Substitutions in a nanobody against an arthropod synaptotagmin-16-like protein

The surface that the nanobody covered on this arthropod synaptotagmin-16-like protein was a patch of beta strands and adjoining loops, mixing hydrophobic and charged side chains and taking in the end of the chain. All structures and binding changes described here were computed predictions, and none was measured.

Target sequence: MERAKSYRLCTEPILWCFQRAVGRGSGASSPVVTSAGSARTLPRWGAPGLLLGLQYSRTTGRLAAEVVKGSHFRSNSGSRAPDTYVRLLLVSSSGSELASGKTSVRRAQINPLFRETLMFQLPLFQFSDVSLIVSVYNKRTMRKRDLIGWFGLGHSSTSSEERRHWADARDAQGVQICRWHLLSAE

Starting nanobody: QVQLQESGGGLVQAGGSLRLSCAASERTFSRAVAGWFRQGPGKEREFAAAISRSGDYTYYADSVKGRFTISRDNDKNTVYLQMNSLKPDDTAVYYCAAKNSRLTLYEMTLEYVQYWGQGTQVTVSS

Here is the predicted structure of the unmutated complex.
Amino acid sequence: MERAKSYRLCTEPILWCFQRAVGRGSGASSPVVTSAGSARTLPRWGAPGLLLGLQYSRTTGRLAAEVVKGSHFRSNSGSRAPDTYVRLLLVSSSGSELASGKTSVRRAQINPLFRETLMFQLPLFQFSDVSLIVSVYNKRTMRKRDLIGWFGLGHSSTSSEERRHWADARDAQGVQICRWHLLSAE
Amino acid sequence: QVQLQESGGGLVQAGGSLRLSCAASERTFSRAVAGWFRQGPGKEREFAAAISRSGDYTYYADSVKGRFTISRDNDKNTVYLQMNSLKPDDTAVYYCAAKNSRLTLYEMTLEYVQYWGQGTQVTVSS
């Protein structure tokens, strides 16, 4: 595949990414986390987070969700680093599953690097009506898993950070928007 | 085994309000995702509202959003559904539901519900 314009993924905490230019949907790409407001939602004691890239094509209705990396993933029951994977669930406003996918498992890592992309079909007219639920699980056994945390974007966004990322991705004219999200343990 | 008991149903005029309660038999209910489903005449049981175990996160079906409010009091092992601006289309049997918190509240579907209440009838007259 030819080299597309390189996206610079944000590998820094949100505070450092504030210093970089922000793509505002004018056609320029900025994979660096860009919103100054989002930096004020991170607790200083290392709350778990996930770096998520969203790239949306209005013309094809394709949503590329790249699970980039996690930060501070810990299990409730031990000091050992968990075996984690991320599940993405696209739901309708009525609560019905439209599509889902999951990453591979990253073994024994507090700050796993995934760099895995899941593709969804999401026509533009549905964009404001659906939610993307991103859940991080600690895989205990073949049949057991524990939720480490989650966040939701779209119709039922969990915070203003998620709401802003969803809107920016819709309006970015096919450019990937990459941002950190805090995980809720609920 | 968790047992769920609904109360607060009845007959109400269109535009009126009702508050449903769901009391649980076990304190482990405070560790469960809870919700409400409803089944109208001749219809399948459908999702109405869900609430996380702490109560900090809620999710609503579009048909009730803005009119219904789900809440919980974990000290009383009780979940509530405040229903305002009721319409005849809200006429249904309302069921309290609960499931294990190992999944998110957005996975509150018929397949994942572990415990059901007996249901309480709500009738909205025009």

Residues are numbered sequentially along each chain, without an antibody numbering scheme. The nanobody began by touching the target through two loops, CDR2 and CDR3. Each set of substitutions was made in the best nanobody so far, called the working design.

The first design changed arginine 102 to asparagine in CDR3, and its predicted binding matched that of the starting nanobody. Arg102 had formed a salt bridge with the target's Asp146, whereas the shorter, neutral asparagine only grazed the target's Tyr137, Arg145 and Leu147. The bridge therefore seemed dispensable, as exposed ion pairs often are. The starting nanobody remained the working design.

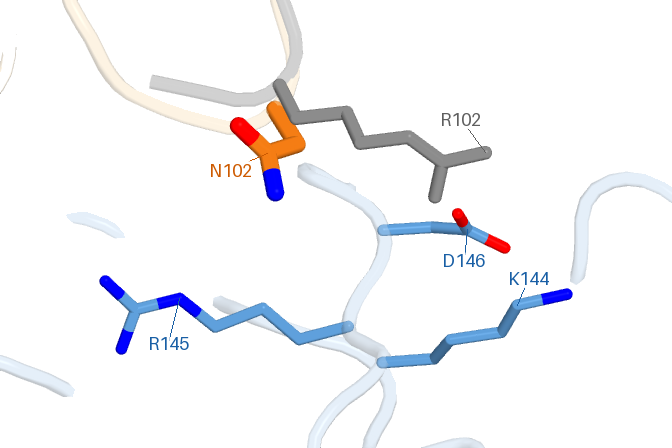
Arginine 102 to asparagine, with the old side chain in gray, the new one in orange, and the target's Lys144, Arg145 and Asp146 in blue. In every panel, a dashed line is a polar contact in that particular model; only those that persist from model to model count as bonds in the text.

According to the prediction, changing serine 52 to glycine and tyrosine 57 to valine in CDR2 gave worse binding. Ser52 had hydrogen-bonded to the target's Glu186, and Tyr57 had rested against its Trp150, Thr158 and Glu186. The variant could not be placed reliably on the target. Losing either the hydroxyl at 52 or the broad ring at 57 might have been responsible.

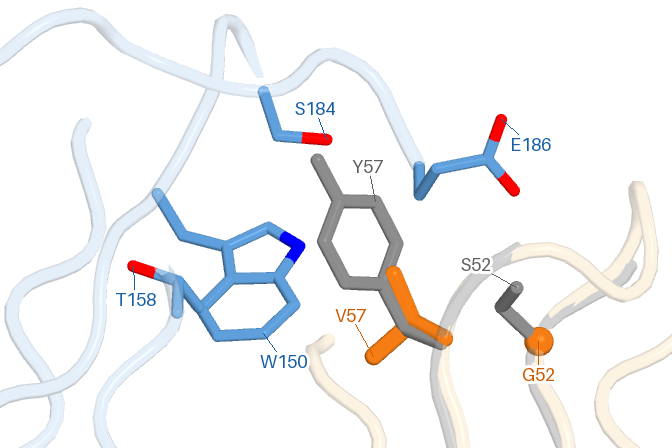
Tyrosine 57 to valine and serine 52 to glycine, overlaid on the earlier pose, near the target's Trp150, Thr158 and Glu186.

Changing serine 52 to tyrosine, tyrosine 59 to tryptophan and leucine 103 to valine rendered the nanobody a weaker predicted binder. Tyr59 had lain against the target's Gly95 and hydrogen-bonded to its backbone, while Leu103 had leaned on the target's Arg145. With the new position uncertain, crowding by the larger CDR2 rings was only one possible cause.

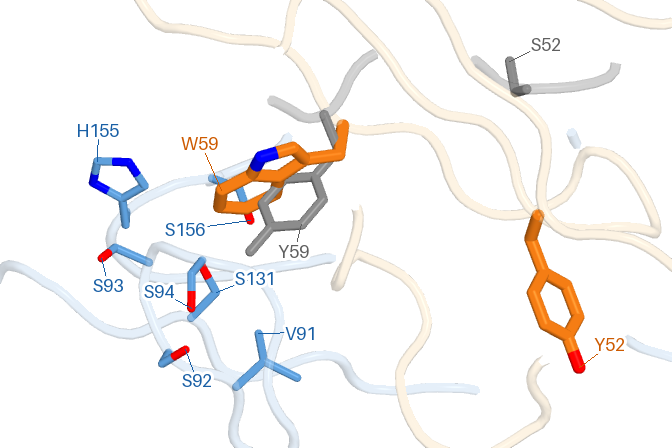
Tyrosine 59 to tryptophan and serine 52 to tyrosine, with the target's Val91 to Ser94, His155 and Ser156.

With arginine 53 changed to glutamate in CDR2, the modelled interaction was undermined. Arg53 had hydrogen-bonded to the backbone of the target's Ala185, and the variant had no dependable binding geometry. A charged glutamate side chain cannot donate such a bond, and it probably also brought unwelcome negative charge near the target's Glu186.

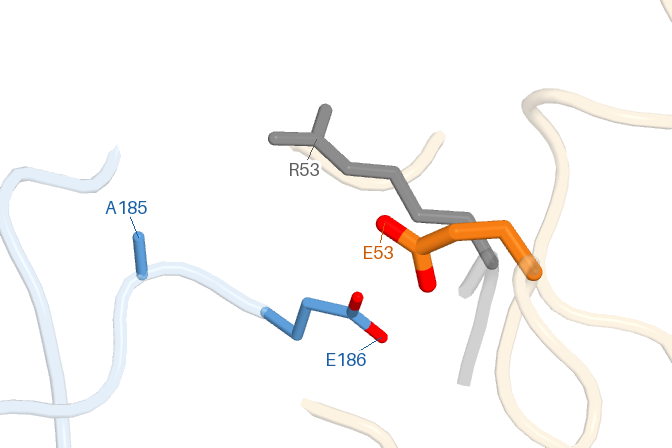
Arginine 53 to glutamate beside the target's Ala185 and Glu186.

A design with arginine 53 to asparagine and serine 54 to isoleucine was predicted to bind less avidly than the working design. Ser54 had held the target's Glu186 through both its backbone and its hydroxyl. No clear arrangement emerged, but isoleucine lacks that hydroxyl and asparagine lacks arginine's reach, so either could have loosened the hold on the target's tail.

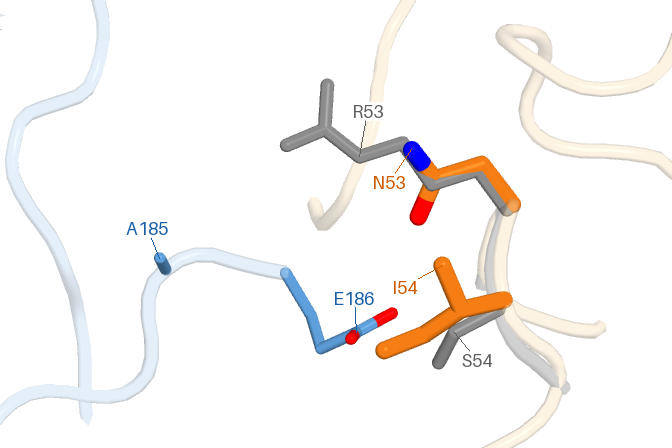
Serine 54 to isoleucine and arginine 53 to asparagine, overlaid on the earlier pose, with the target's Ala185 and Glu186.

If the nanobody acquired arginine 53 to tyrosine, arginine 102 to tryptophan and tyrosine 106 to methionine, the complex was expected to be less stable. Tyr106 in CDR3 had covered the target's hydrophobic Ile133 and Trp150, which a flexible methionine might do less well. The variant's placement was doubtful, however, and replacing the arginines with bulky rings could equally have hurt.

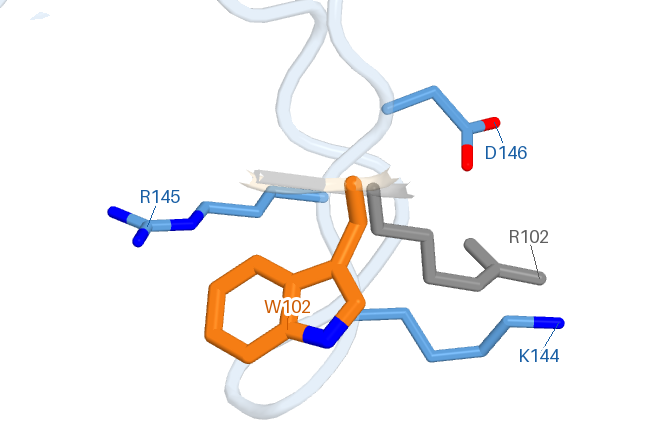
Arginine 102 to tryptophan, overlaid on the earlier pose, near the target's Lys144, Arg145 and Asp146.

The next design combined tyrosine 59 to threonine, leucine 103 to phenylalanine and tyrosine 106 to threonine, and it underperformed the working design in predicted binding. Its contacts could not be established. Small threonines may have left the target's Gly95 and Trp150 poorly covered, or phenylalanine may have fitted badly where leucine had met the target's Arg145.

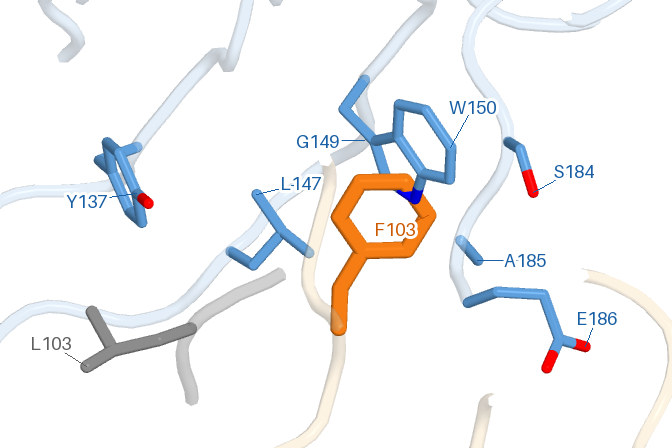
Leucine 103 to phenylalanine, overlaid on the earlier pose, with target residues including Tyr137, Leu147 and Trp150.

The prediction for threonine 109 to tyrosine, in CDR3, was worse binding. Thr109 had made no lasting contact with the target, and the variant found no convincing fit, so the contacts did not explain the result. The large ring may have disturbed the shape of the loop.

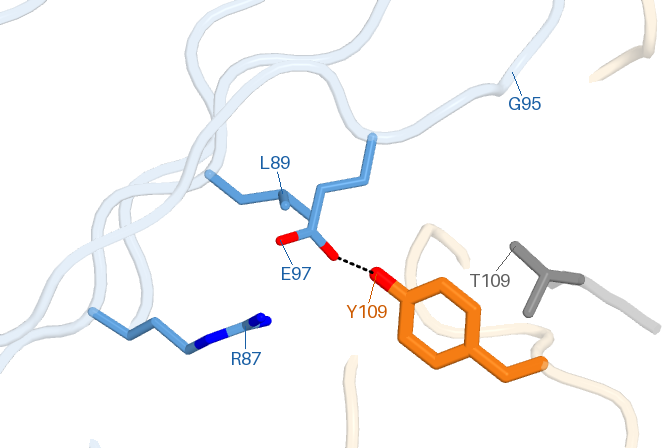
Threonine 109 to tyrosine, with the target's Arg87, Leu89, Gly95 and Glu97.

Changing arginine 53 to tyrosine, serine 54 to glycine and tyrosine 106 to isoleucine made the nanobody less potent in modelled binding. Its location on the target was unresolved. The substitutions removed donors facing the target's Ala185 and Glu186 along with the ring on its Trp150, and any of these losses could have mattered.

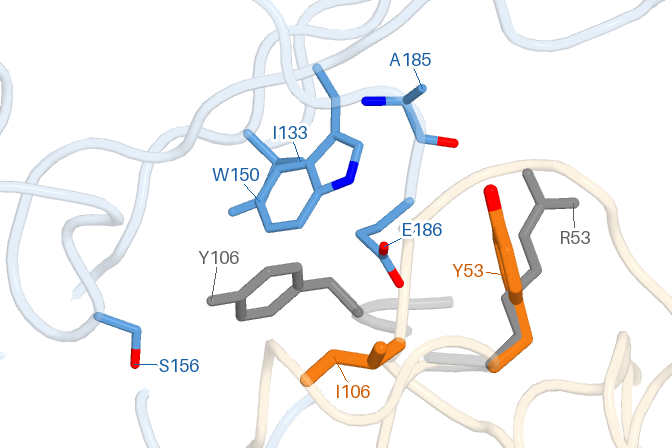
Tyrosine 106 to isoleucine and arginine 53 to tyrosine, overlaid on the earlier pose, with the target's Ile133, Trp150, Ala185 and Glu186.

With leucine 103 changed to isoleucine, the computed interaction was reinforced. Both side chains lay against the target's Arg145, and the nanobody's Tyr57 actually lost touch with the target's Thr158, so the contacts gave no obvious reason. A different shape at the same size may have seated CDR3 better. This became the working design.

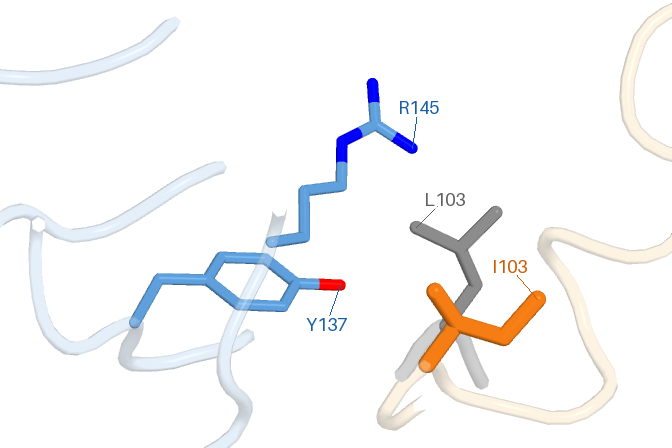
Leucine 103 to isoleucine beside the target's Tyr137 and Arg145.

A design with isoleucine 103 to valine, threonine 104 to serine and leucine 105 to threonine was predicted to bind far less avidly than the working design. Ile103 had touched the target's Arg145, Thr104 its Leu147 and Trp150, and Leu105 also Trp150. No trustworthy complex was obtained. Every substitution trimmed a side chain, which together plausibly left the hydrophobic patch underfilled.

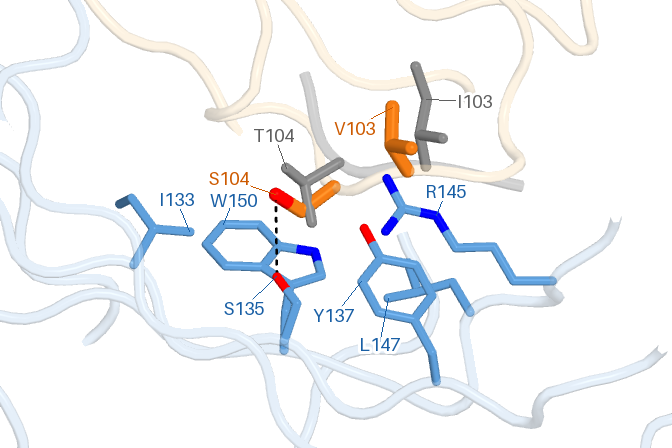
Threonine 104 to serine and isoleucine 103 to valine, with target residues including Arg145, Leu147 and Trp150.

If the nanobody took on tyrosine 57 to lysine and tyrosine 112 to glutamate, the complex was expected to be much less stable. In the working design, Tyr57 had met the target's Trp150, Ser184 and Glu186, with a hydrogen bond to Ser184, while Tyr112 in CDR3 had packed and hydrogen-bonded with the target's Arg145. The new charges looked complementary to Glu186 and Arg145, yet the variant had no settled position, suggesting that charge could not replace one or both rings.

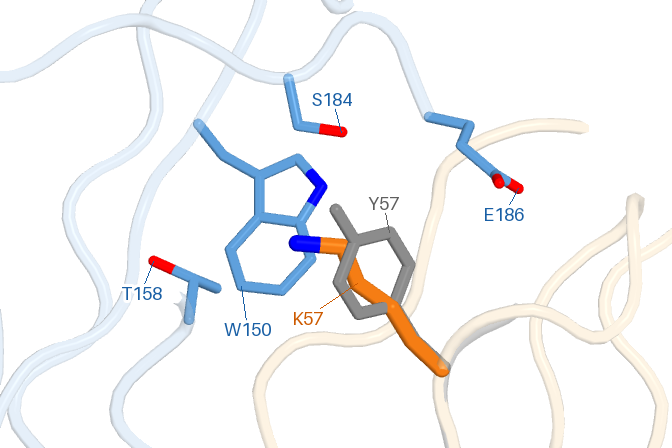
Tyrosine 57 to lysine, overlaid on the earlier pose, with the target's Trp150, Thr158, Ser184 and Glu186.

Tyrosine 59 to leucine was assessed together with arginine 102 to lysine, and the pair outperformed the working design in predicted binding. Leu59 gave up tyrosine's hydrogen bonds to the backbone of the target's Ser92 and Gly95, and nestled against Ser94 and Gly95. Arg102 had by then engaged the target's Asn76, Asp146 and Leu147, but lysine kept only a backbone-to-backbone hydrogen bond with Leu147.

Elsewhere, the nanobody's Tyr57 regained the target's Thr158, Tyr106 reached Val91, and framework Lys65 bonded to the backbone of Ser93. Contacts from the nanobody's Tyr57 to Ser184, Asp62 to Ser93 and Ile103 to Arg145 disappeared. The interface seemed to have resettled, although neither substitution could be credited alone. Both were carried forward.

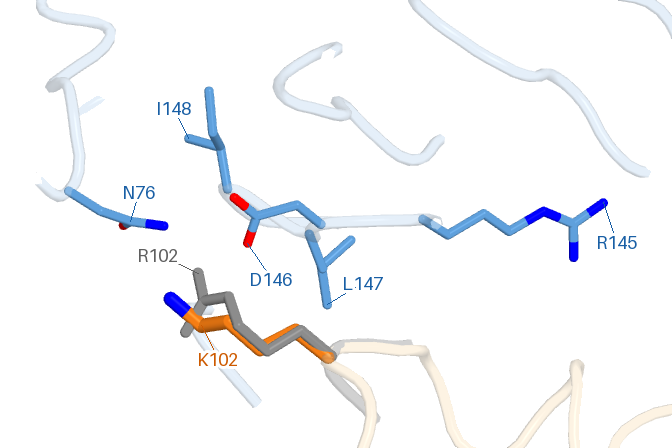
Arginine 102 to lysine, with the target's Asn76, Asp146 and Leu147.

According to the prediction, aspartate 56 to arginine, tyrosine 57 to phenylalanine and lysine 102 to asparagine together improved binding. Asp56 in CDR2 had sat close to the like charge of the target's Glu186, whereas arginine hydrogen-bonded to the backbone of its Thr158. Phe57 preserved the packing on the target's Trp150, Thr158 and Glu186 without a hydroxyl. Asn102 lost the backbone bond to the target's Leu147 and only skimmed the surface. Relief of repulsion was a plausible explanation, though it was not tested separately. All three entered the working design.

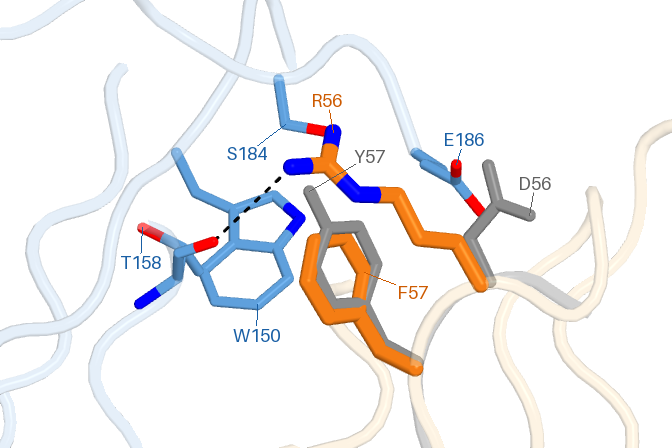
Tyrosine 57 to phenylalanine and aspartate 56 to arginine, with the target's Trp150, Thr158, Ser184 and Glu186.

Changing leucine 59 to tyrosine, threonine 104 to phenylalanine and tyrosine 112 to phenylalanine rendered the nanobody a far weaker predicted binder, with no well-defined pose. Leu59 had rested on the target's Gly95, and Tyr112 had only brushed its Arg145. Since earlier designs had accommodated Tyr59, the likelier suspect was a bulky ring at 104, where threonine had fitted against the target's Leu147 and Trp150, but the cause was not isolated.

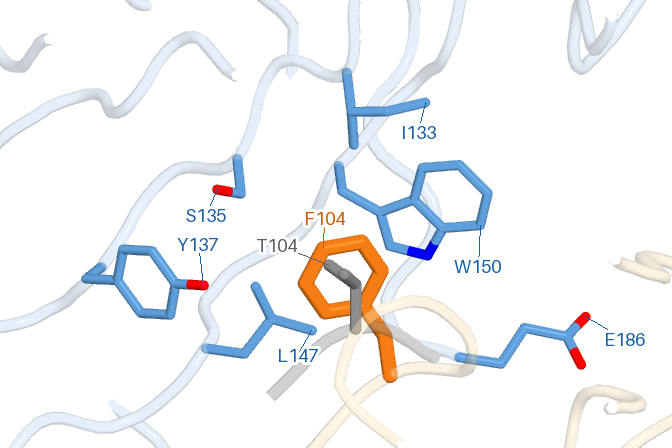
Threonine 104 to phenylalanine, with target residues including Ile133, Leu147 and Trp150.

The best design overall thus carried aspartate 56 to arginine, tyrosine 57 to phenylalanine, tyrosine 59 to leucine, arginine 102 to asparagine and leucine 103 to isoleucine. It was predicted to bind far better than the starting nanobody, with a confidently modelled interface.

Final nanobody: QVQLQESGGGLVQAGGSLRLSCAASERTFSRAVAGWFRQGPGKEREFAAAISRSGRFTLYADSVKGRFTISRDNDKNTVYLQMNSLKPDDTAVYYCAAKNSNITLYEMTLEYVQYWGQGTQVTVSS

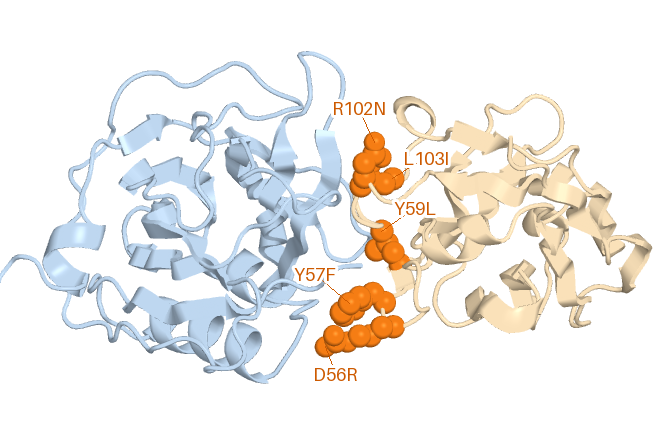
The whole final complex, with the target in pale blue, the nanobody in pale orange, and side chains that differ from the start as orange spheres.

For this target, the predictions favored hydrogen-bond donors at nanobody positions 52 to 54, with serine, arginine and serine holding the target's Ala185 and Glu186, and arginine at 56 reaching its Thr158. They favored covering the target's Trp150 with an aromatic ring at 57, compact Thr104, hydrophobic Leu105 and aromatic Tyr106. Leucine at 59 suited the loop around the target's Gly95, and isoleucine was preferred to leucine at 103. The nanobody's Glu107, never varied, formed salt bridges with the target's Arg87 and Arg145 and a hydrogen bond with its Tyr137, while position 102 needed no charge.

The predictions disfavored glutamate at 53, near the target's Glu186, and tyrosine at 109. Less certainly, because the substitutions came in groups, they argued against removing the serine hydroxyls at 52 and 54, losing the rings at 57 and 106, trimming positions 103 to 105, or adding a large ring at 104.